Reading a nanobody interface with a DUF4911 protein

The surface this nanobody covers is a patch of helices and adjoining loops, where aromatic and aliphatic side chains lie among glutamates. It belongs to a DUF4911 domain-containing protein from a Deltaproteobacteria bacterium. Every structure and binding effect described here comes from computation, not experiment.

Target: MRETVTVHVRIPRREIAYFNFLLESYEGLASVSTLDPKEGVLELQVPPELMGELEAFLSGLREEIPLELLEVEPPQAP

Starting nanobody: DVQLQASGGGSVQAGGSLRLSCVASQNISSLLPVGWYRQVPGSQRERVALIARRKTKIAGSVEGRFTISRDNAKNSIYLQMNNLKPEDSAVYYCRALKSGAYWGQGTQVTVSS

Backbone model:
């Protein structure tokens, strides 16, 4: 049974492929689904123990592209 | 406390080539993805090339002219720049995405017509 944190982000539509390319290069960090390809809304599923690594990834990417953090849904509270 | 050091810049005439080097102080594989970026004063940094473990991405503006490669034994990433044009003149930086906002020192490339 694996818990994940759900994170939603909005990025420019033209950057979705770049985002996927970058995230794929971090094997095991998070899975990604495109919720709204027109509006650039992506859903990430990340293990709670890797949230710090995800935050670093998003922070570094924000230096290159506009990135809006829409929602963070924690897993079950301890 | 520099993780990546860019070098190999210089002056070259249009049509010429340069190879930039990006050397890591630690295992380069642990820093991937790593990218090359360039900046002209007064402008935002432009993404030029990116290398990940199994694939690369080159910006459209330099596609066909620039290539990026990695040498794990030397902890180095290279940007081979061919058929250089004056508009390629800039300070070039290599940066690990994992480093957040840290950019380090760049290397100047100047292409004269």
């Amino acid at each position: 049974m694996r818990e994940t944190v759900t994170v939603h982000v909005r990025i420019p539509r033209r950057e979705i492929a770049y985002f996927n390319f970058l995230l794929e290069s971090y094997e095991g960090l998070a899975s990604v689904s495109t919720l709204d390809p027109k509006e650039g809304v992506l859903e990430l599923q990340v293990p709670p123990e890797l949230m710090g690594e995800l935050e670093a990834f998003l922070s570094g990417l924000r230096e290159e592209i506009p990135l809006e953090l829409l929602e963070v849904e924690p897993p079950q509270a301890p | 406390d520099v993780q990546l050091q860019a070098s190999g810049g210089g002056s070259v005439q249009a049509g010429g080539s340069l190879r930039l080097s990006c050397v890591a102080s630690q295992n380069i594989s642990s820093l991937l993805p790593v990218g090359w970026y360039r900046q002209v004063p007064g402008s935002q940094r432009e993404r030029v090339a990116l290398i990940a473990r199994r694939k690369t991405k080159i910006a459209g503006s330099v596609e066909g002219r620039f290539t990026i490669s990695r040498d794990n034994a030397k902890n180095s990433i290279y940007l081979q720049m061919n058929n250089l044009k004056p508009e390629d003149s800039a300070v070039y930086y290599c940066r690990a995405l994992k480093s957040g906002a840290y950019w380090g020192q760049g290397t100047q490339v100047t292409v004269s017509s």

Numbering runs sequentially along each chain. Initially, the binder's P33, L50 and L97 cover the target's F21, L22, Y26 and F57, while its R47, R53, K55 and R95 pair with target glutamates. Edits always name binder residues, and each mutant is compared with the parent, the best design so far.

Would swapping the parent for V34I/L97F improve predicted binding? Yes, and this mutant becomes the parent. In CDR3, F97 keeps the leucine's contacts with target L22, Y26, F57 and G60 and adds L61 and E64. The larger ring plausibly fills this mostly nonpolar patch better, although CDR1's I34, which makes no steady contact, may help indirectly.

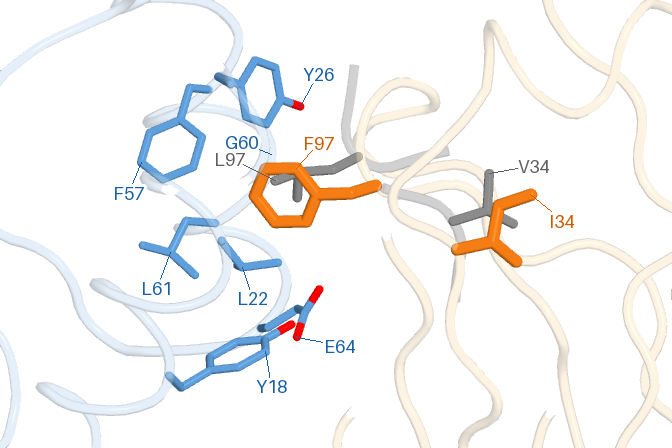
L97F and V34I beside target L22, Y26, F57 and L61, with old side chains gray, new ones orange and target residues blue. Here and below, any dashes link polar atoms that lie close in one sampled model; a bond that most other predictions lack is treated as absent in the text.

Would P33V/K55T change predicted binding? Yes, it weakens. Proline in CDR1 touches target L22, S25 and Y26, but valine reaches only L22. In CDR2, threonine forfeits the lysine's salt bridge to target E24 and just grazes F21. Either loss could be responsible.

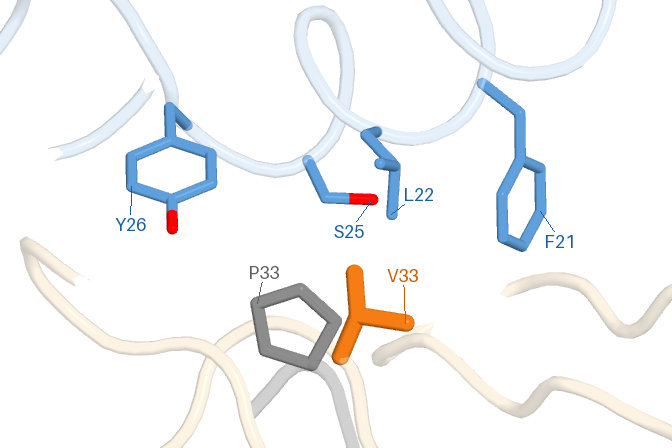
P33V near target F21, L22, S25 and Y26.

What happens to predicted binding with L50S/K55N/K57R/R95Y? It falls sharply, and no reliable pose emerges. The edits remove a CDR2 leucine lying against target Y18 and F21, alter another F21 contact at binder position 57, and take away the charges paired with target E24 and E64. Their effects cannot be separated.

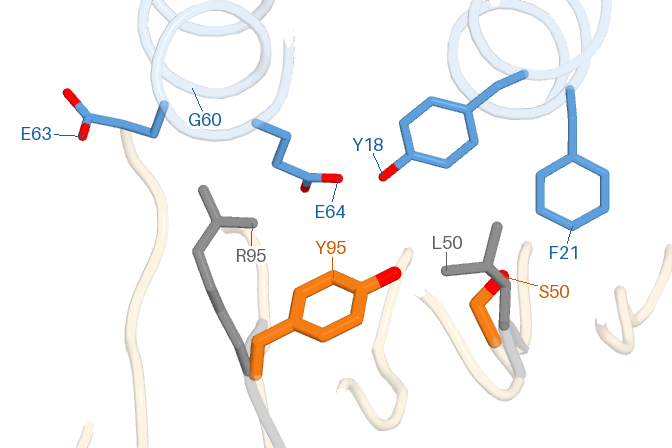
R95Y and L50S, laid onto the parent's pose, near target Y18, F21 and E64.

Assume L32K is introduced. Is binding predicted to drop? Yes, and the mutant's placement is uncertain. This CDR1 leucine has no steady hold on the target, so the contacts leave the drop unexplained.

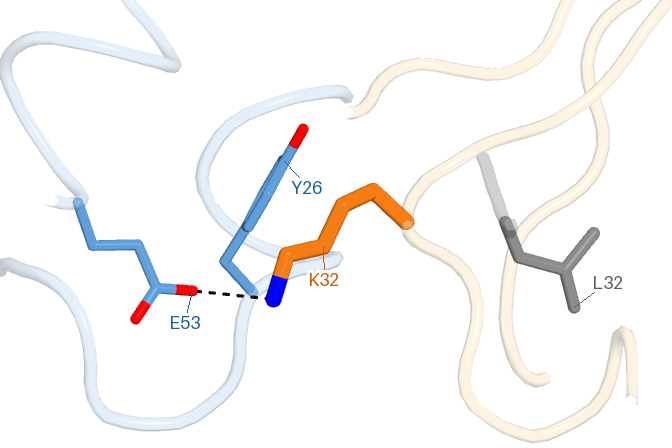
L32K near target Y26 and E53.

True or false: P33R/F97Y/G100A/A101V is predicted to bind less tightly than the parent. True, by a wide margin, with no dependable pose. Arginine brings bulk and charge beside target L22, and tyrosine adds a hydroxyl to the nonpolar patch. Both may fit poorly, as may the enlarged CDR3 residues 100 and 101 near target E63.

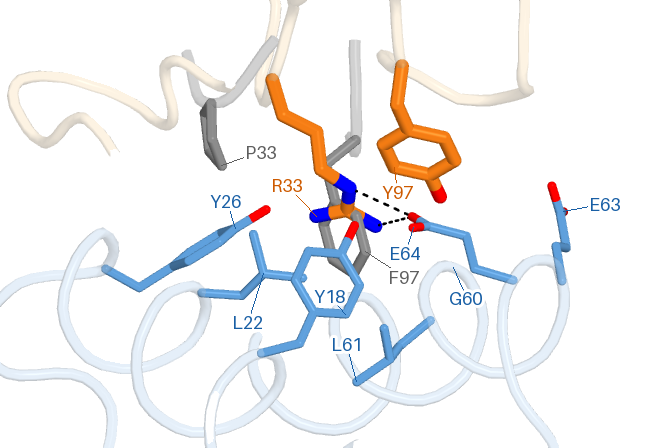
F97Y and P33R near target L22, Y26, L61 and E64.

Would trading the parent for A52Y/F97Y improve predicted binding? No, it is a large setback, again without a trustworthy pose. CDR2's A52 already touches target F21, so tyrosine may lack room there. The hydroxyl at binder position 97 is another suspect, since burying a polar group without a partner is costly.

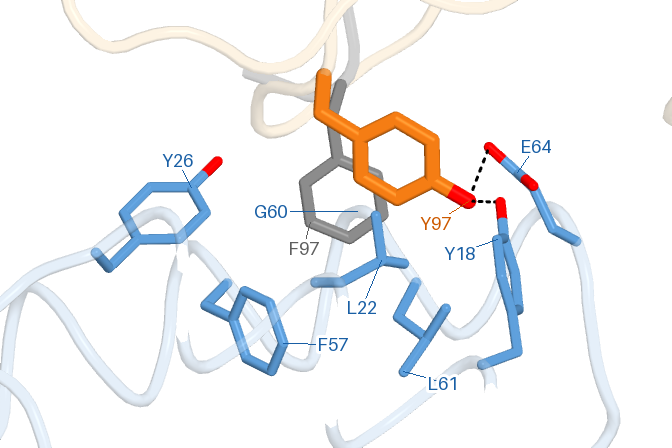
F97Y near target L22, Y26, F57 and L61.

Would L32K/T56I/K57H/K98L alter predicted binding? Yes, it strengthens, making this the parent. K32 now rests on target Y26, and H57 touches both Y18 and F21 where lysine touched only F21. L98 trades packing on Y26 for a backbone hydrogen bond to it, while I56, like the threonine, merely brushes F21. No edit can be singled out, but L32K was unfavorable alone, so context apparently matters.

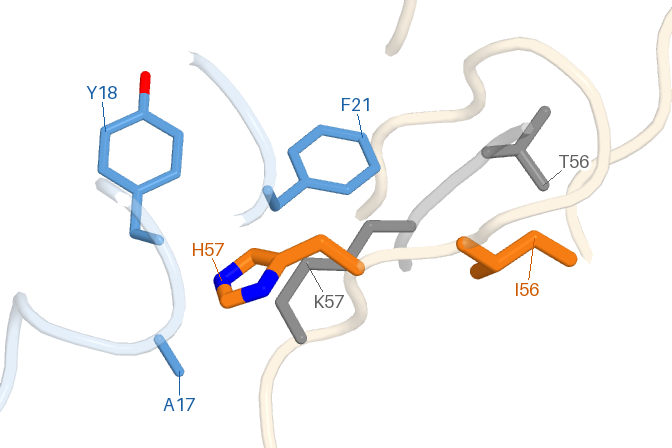
K57H and T56I near target A17, Y18 and F21.

What does L31Q/P33N do to predicted binding? It decreases greatly, leaving no credible pose. CDR1's L31 only skims target S25, whereas P33 lies against F21, L22 and S25. An amide may suit that largely nonpolar spot badly, though the loop's shape could also suffer.

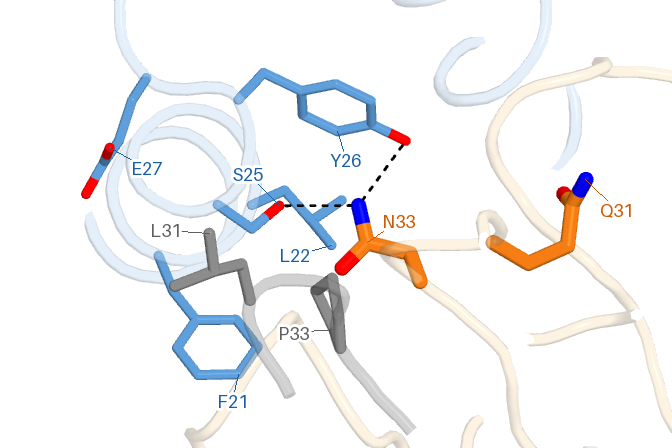
P33N and L31Q near target F21, L22 and S25.

Suppose K55H/F97Y is introduced. Is binding predicted to drop? Yes, steeply, and the pose is unresolved. Histidine is short and mostly neutral, a poor substitute for the lysine paired with target E24. F97, now packed against target L22, again gains a hydroxyl. Every mutant with that tyrosine fares badly, though it never appears alone.

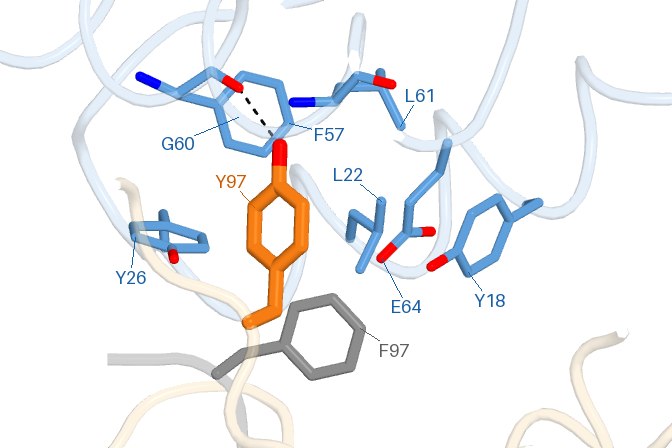
F97Y near target Y18, L22, Y26 and F57.

True or false: P33F/F97L is expected to bind less tightly than the parent. True. F33 touches the same target residues as proline, so its bulk adds no partners. L97 only grazes target Y18, L22 and E64, and the binder's framework Y37 loses its hydrogen bond to Y18. The faces seem to fit less closely.

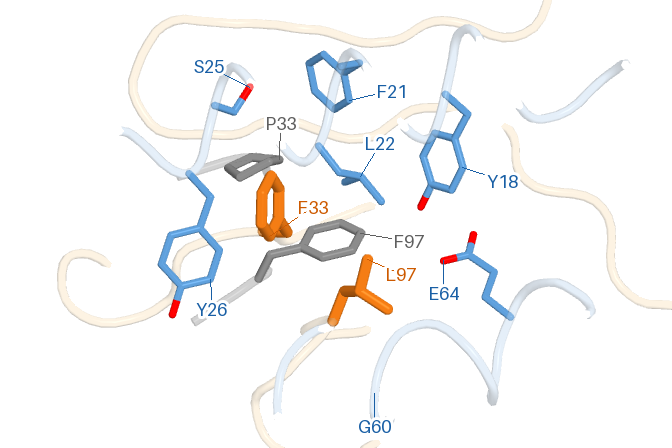
P33F and F97L near target Y18, F21, L22 and S25.

Would replacing the parent with L50M/R95Y improve predicted binding? No, it is a setback. Methionine keeps target F21 but loses Y18. In CDR3, tyrosine exchanges the salt bridge to target E64 for a hydrogen bond and packing, probably a poorer match for an acidic edge. New contacts from the binder's F97 do not compensate.

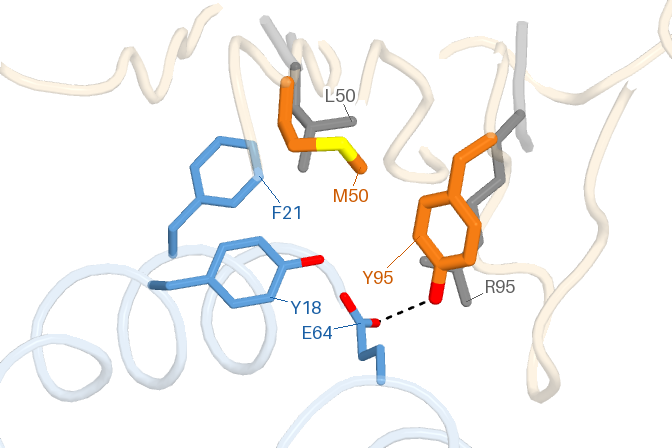
L50M and R95Y near target Y18, F21 and E64.

Would L50I make any difference to predicted binding? Yes, it weakens. Isoleucine still touches target Y18 and F21, but the binder's P33 loses F21 and its Y37 loses the hydrogen bond to Y18, while other contacts form. Branching nearer the backbone may shift how the surfaces meet.

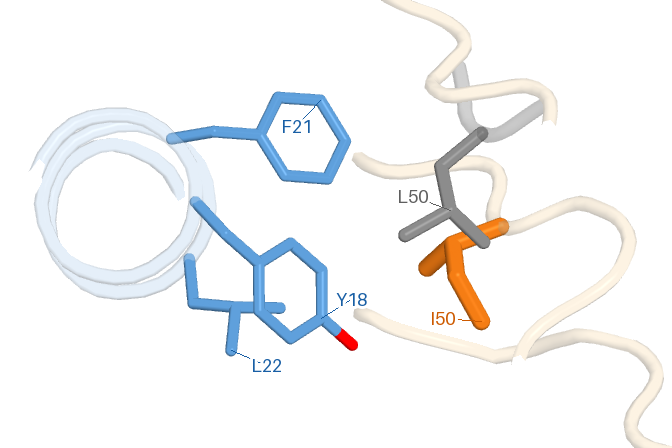
L50I near target Y18, F21 and L22.

What happens to predicted binding with P33A? It increases, and the mutant becomes the parent. Alanine gives up proline's packing on target F21, L22 and S25, retaining only a light touch on L22. However, the binder's K32 gains packing and a backbone hydrogen bond with S25, and its R95 bonds to the backbone of target G60. A smaller, less constrained residue probably lets its neighbors settle.

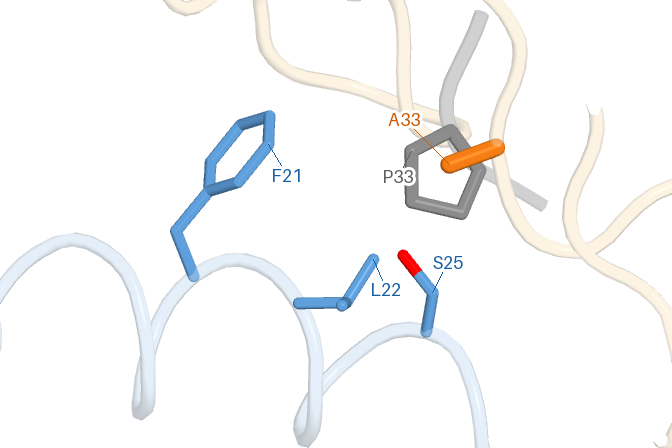
P33A near target F21, L22 and S25.

Assume K32V/K55T is introduced. Is binding predicted to drop? Yes, greatly. Packing on target F21, S25 and Y26 survives, but the backbone hydrogen bond to S25 and the salt bridge to E24 disappear, as does the bridge from binder R53 to target E27. Those polar links probably matter.

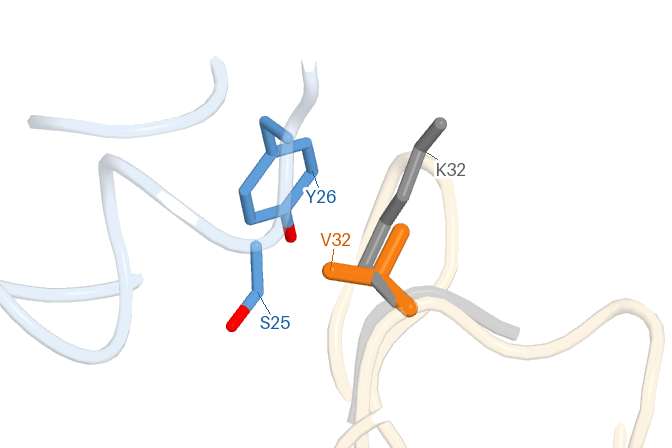
K32V near target S25 and Y26.

True or false: K32Q/R53K/K55R/G100H is predicted to bind less tightly than the parent. True. The CDR2 swaps preserve the bridges to target E27 and E24, and R55 adds a hydrogen bond to the F21 backbone. Yet Q32 loses the bond to target S25, and the binder's R95 and W103 lose their links to E63. H100 makes no steady contact. Keeping the charges is apparently not enough.

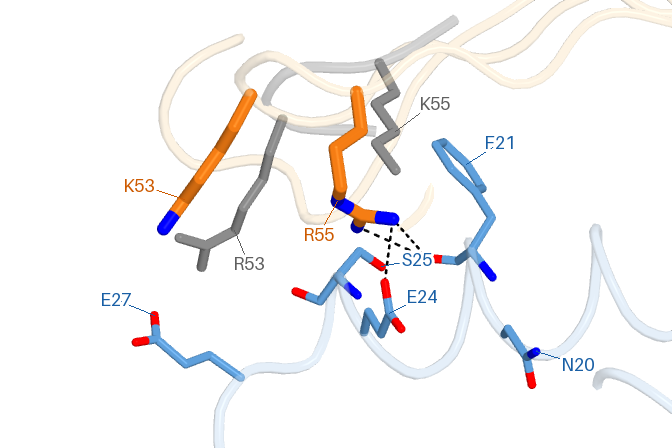
K55R and R53K near target F21, E24 and E27.

Would swapping the parent for A33I/R53I improve predicted binding? No, it is a large setback. I33 regains packing on target F21, L22 and S25, but the binder's K32 loses its hold on S25, consistent with crowding. I53 abandons the salt bridge to target E27 and finds no steady partner.

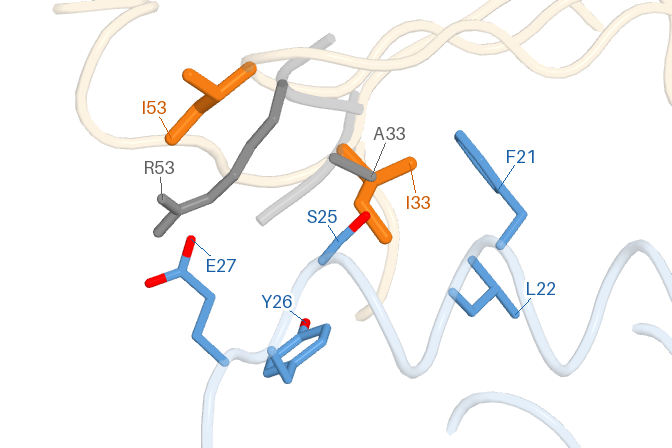
A33I and R53I near target F21, L22, S25 and E27.

The best design overall is the P33A mutant, carrying L32K/P33A/V34I/T56I/K57H/L97F/K98L. It is predicted to bind far better than the start, with moderate confidence in the interface.

Final nanobody: DVQLQASGGGSVQAGGSLRLSCVASQNISSLKAIGWYRQVPGSQRERVALIARRKIHIAGSVEGRFTISRDNAKNSIYLQMNNLKPEDSAVYYCRAFLSGAYWGQGTQVTVSS

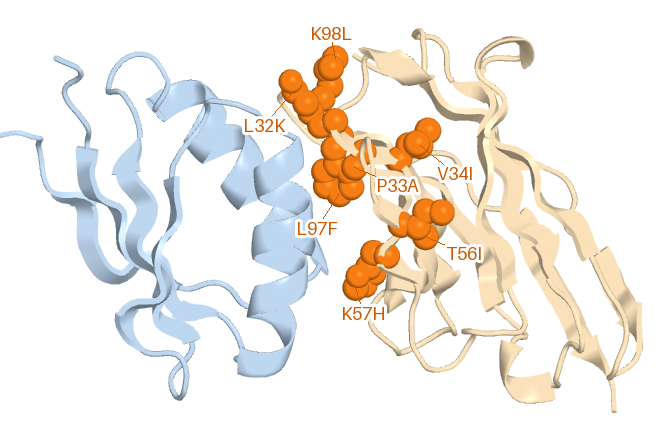
The final complex, with the target pale blue, the binder pale orange and side chains that differ from the start as orange spheres.

The predictions favor a binder that covers the target's Y18, F21 and L22 with closely fitting side chains: leucine at 50, alanine at 52, histidine at 57 and phenylalanine at 97. They favor positive charges around that core, with binder R47 facing target E15 and E64, R53 facing E27, K55 facing E24, and R95 facing E63 and E64. Binder position 33 does best as alanine, which appears to let K32 engage target S25 and Y26, while L98 also bonds to Y26. The binder's Y37 and W103 supply hydrogen bonds but, like R47, are never varied.

The predictions disfavor bulky or polar residues at binder position 33, replacements for L50, tyrosine at 97, and loss of charge at 53, 55 or 95. Apart from L50I, these warnings rest on combined edits and remain inferences.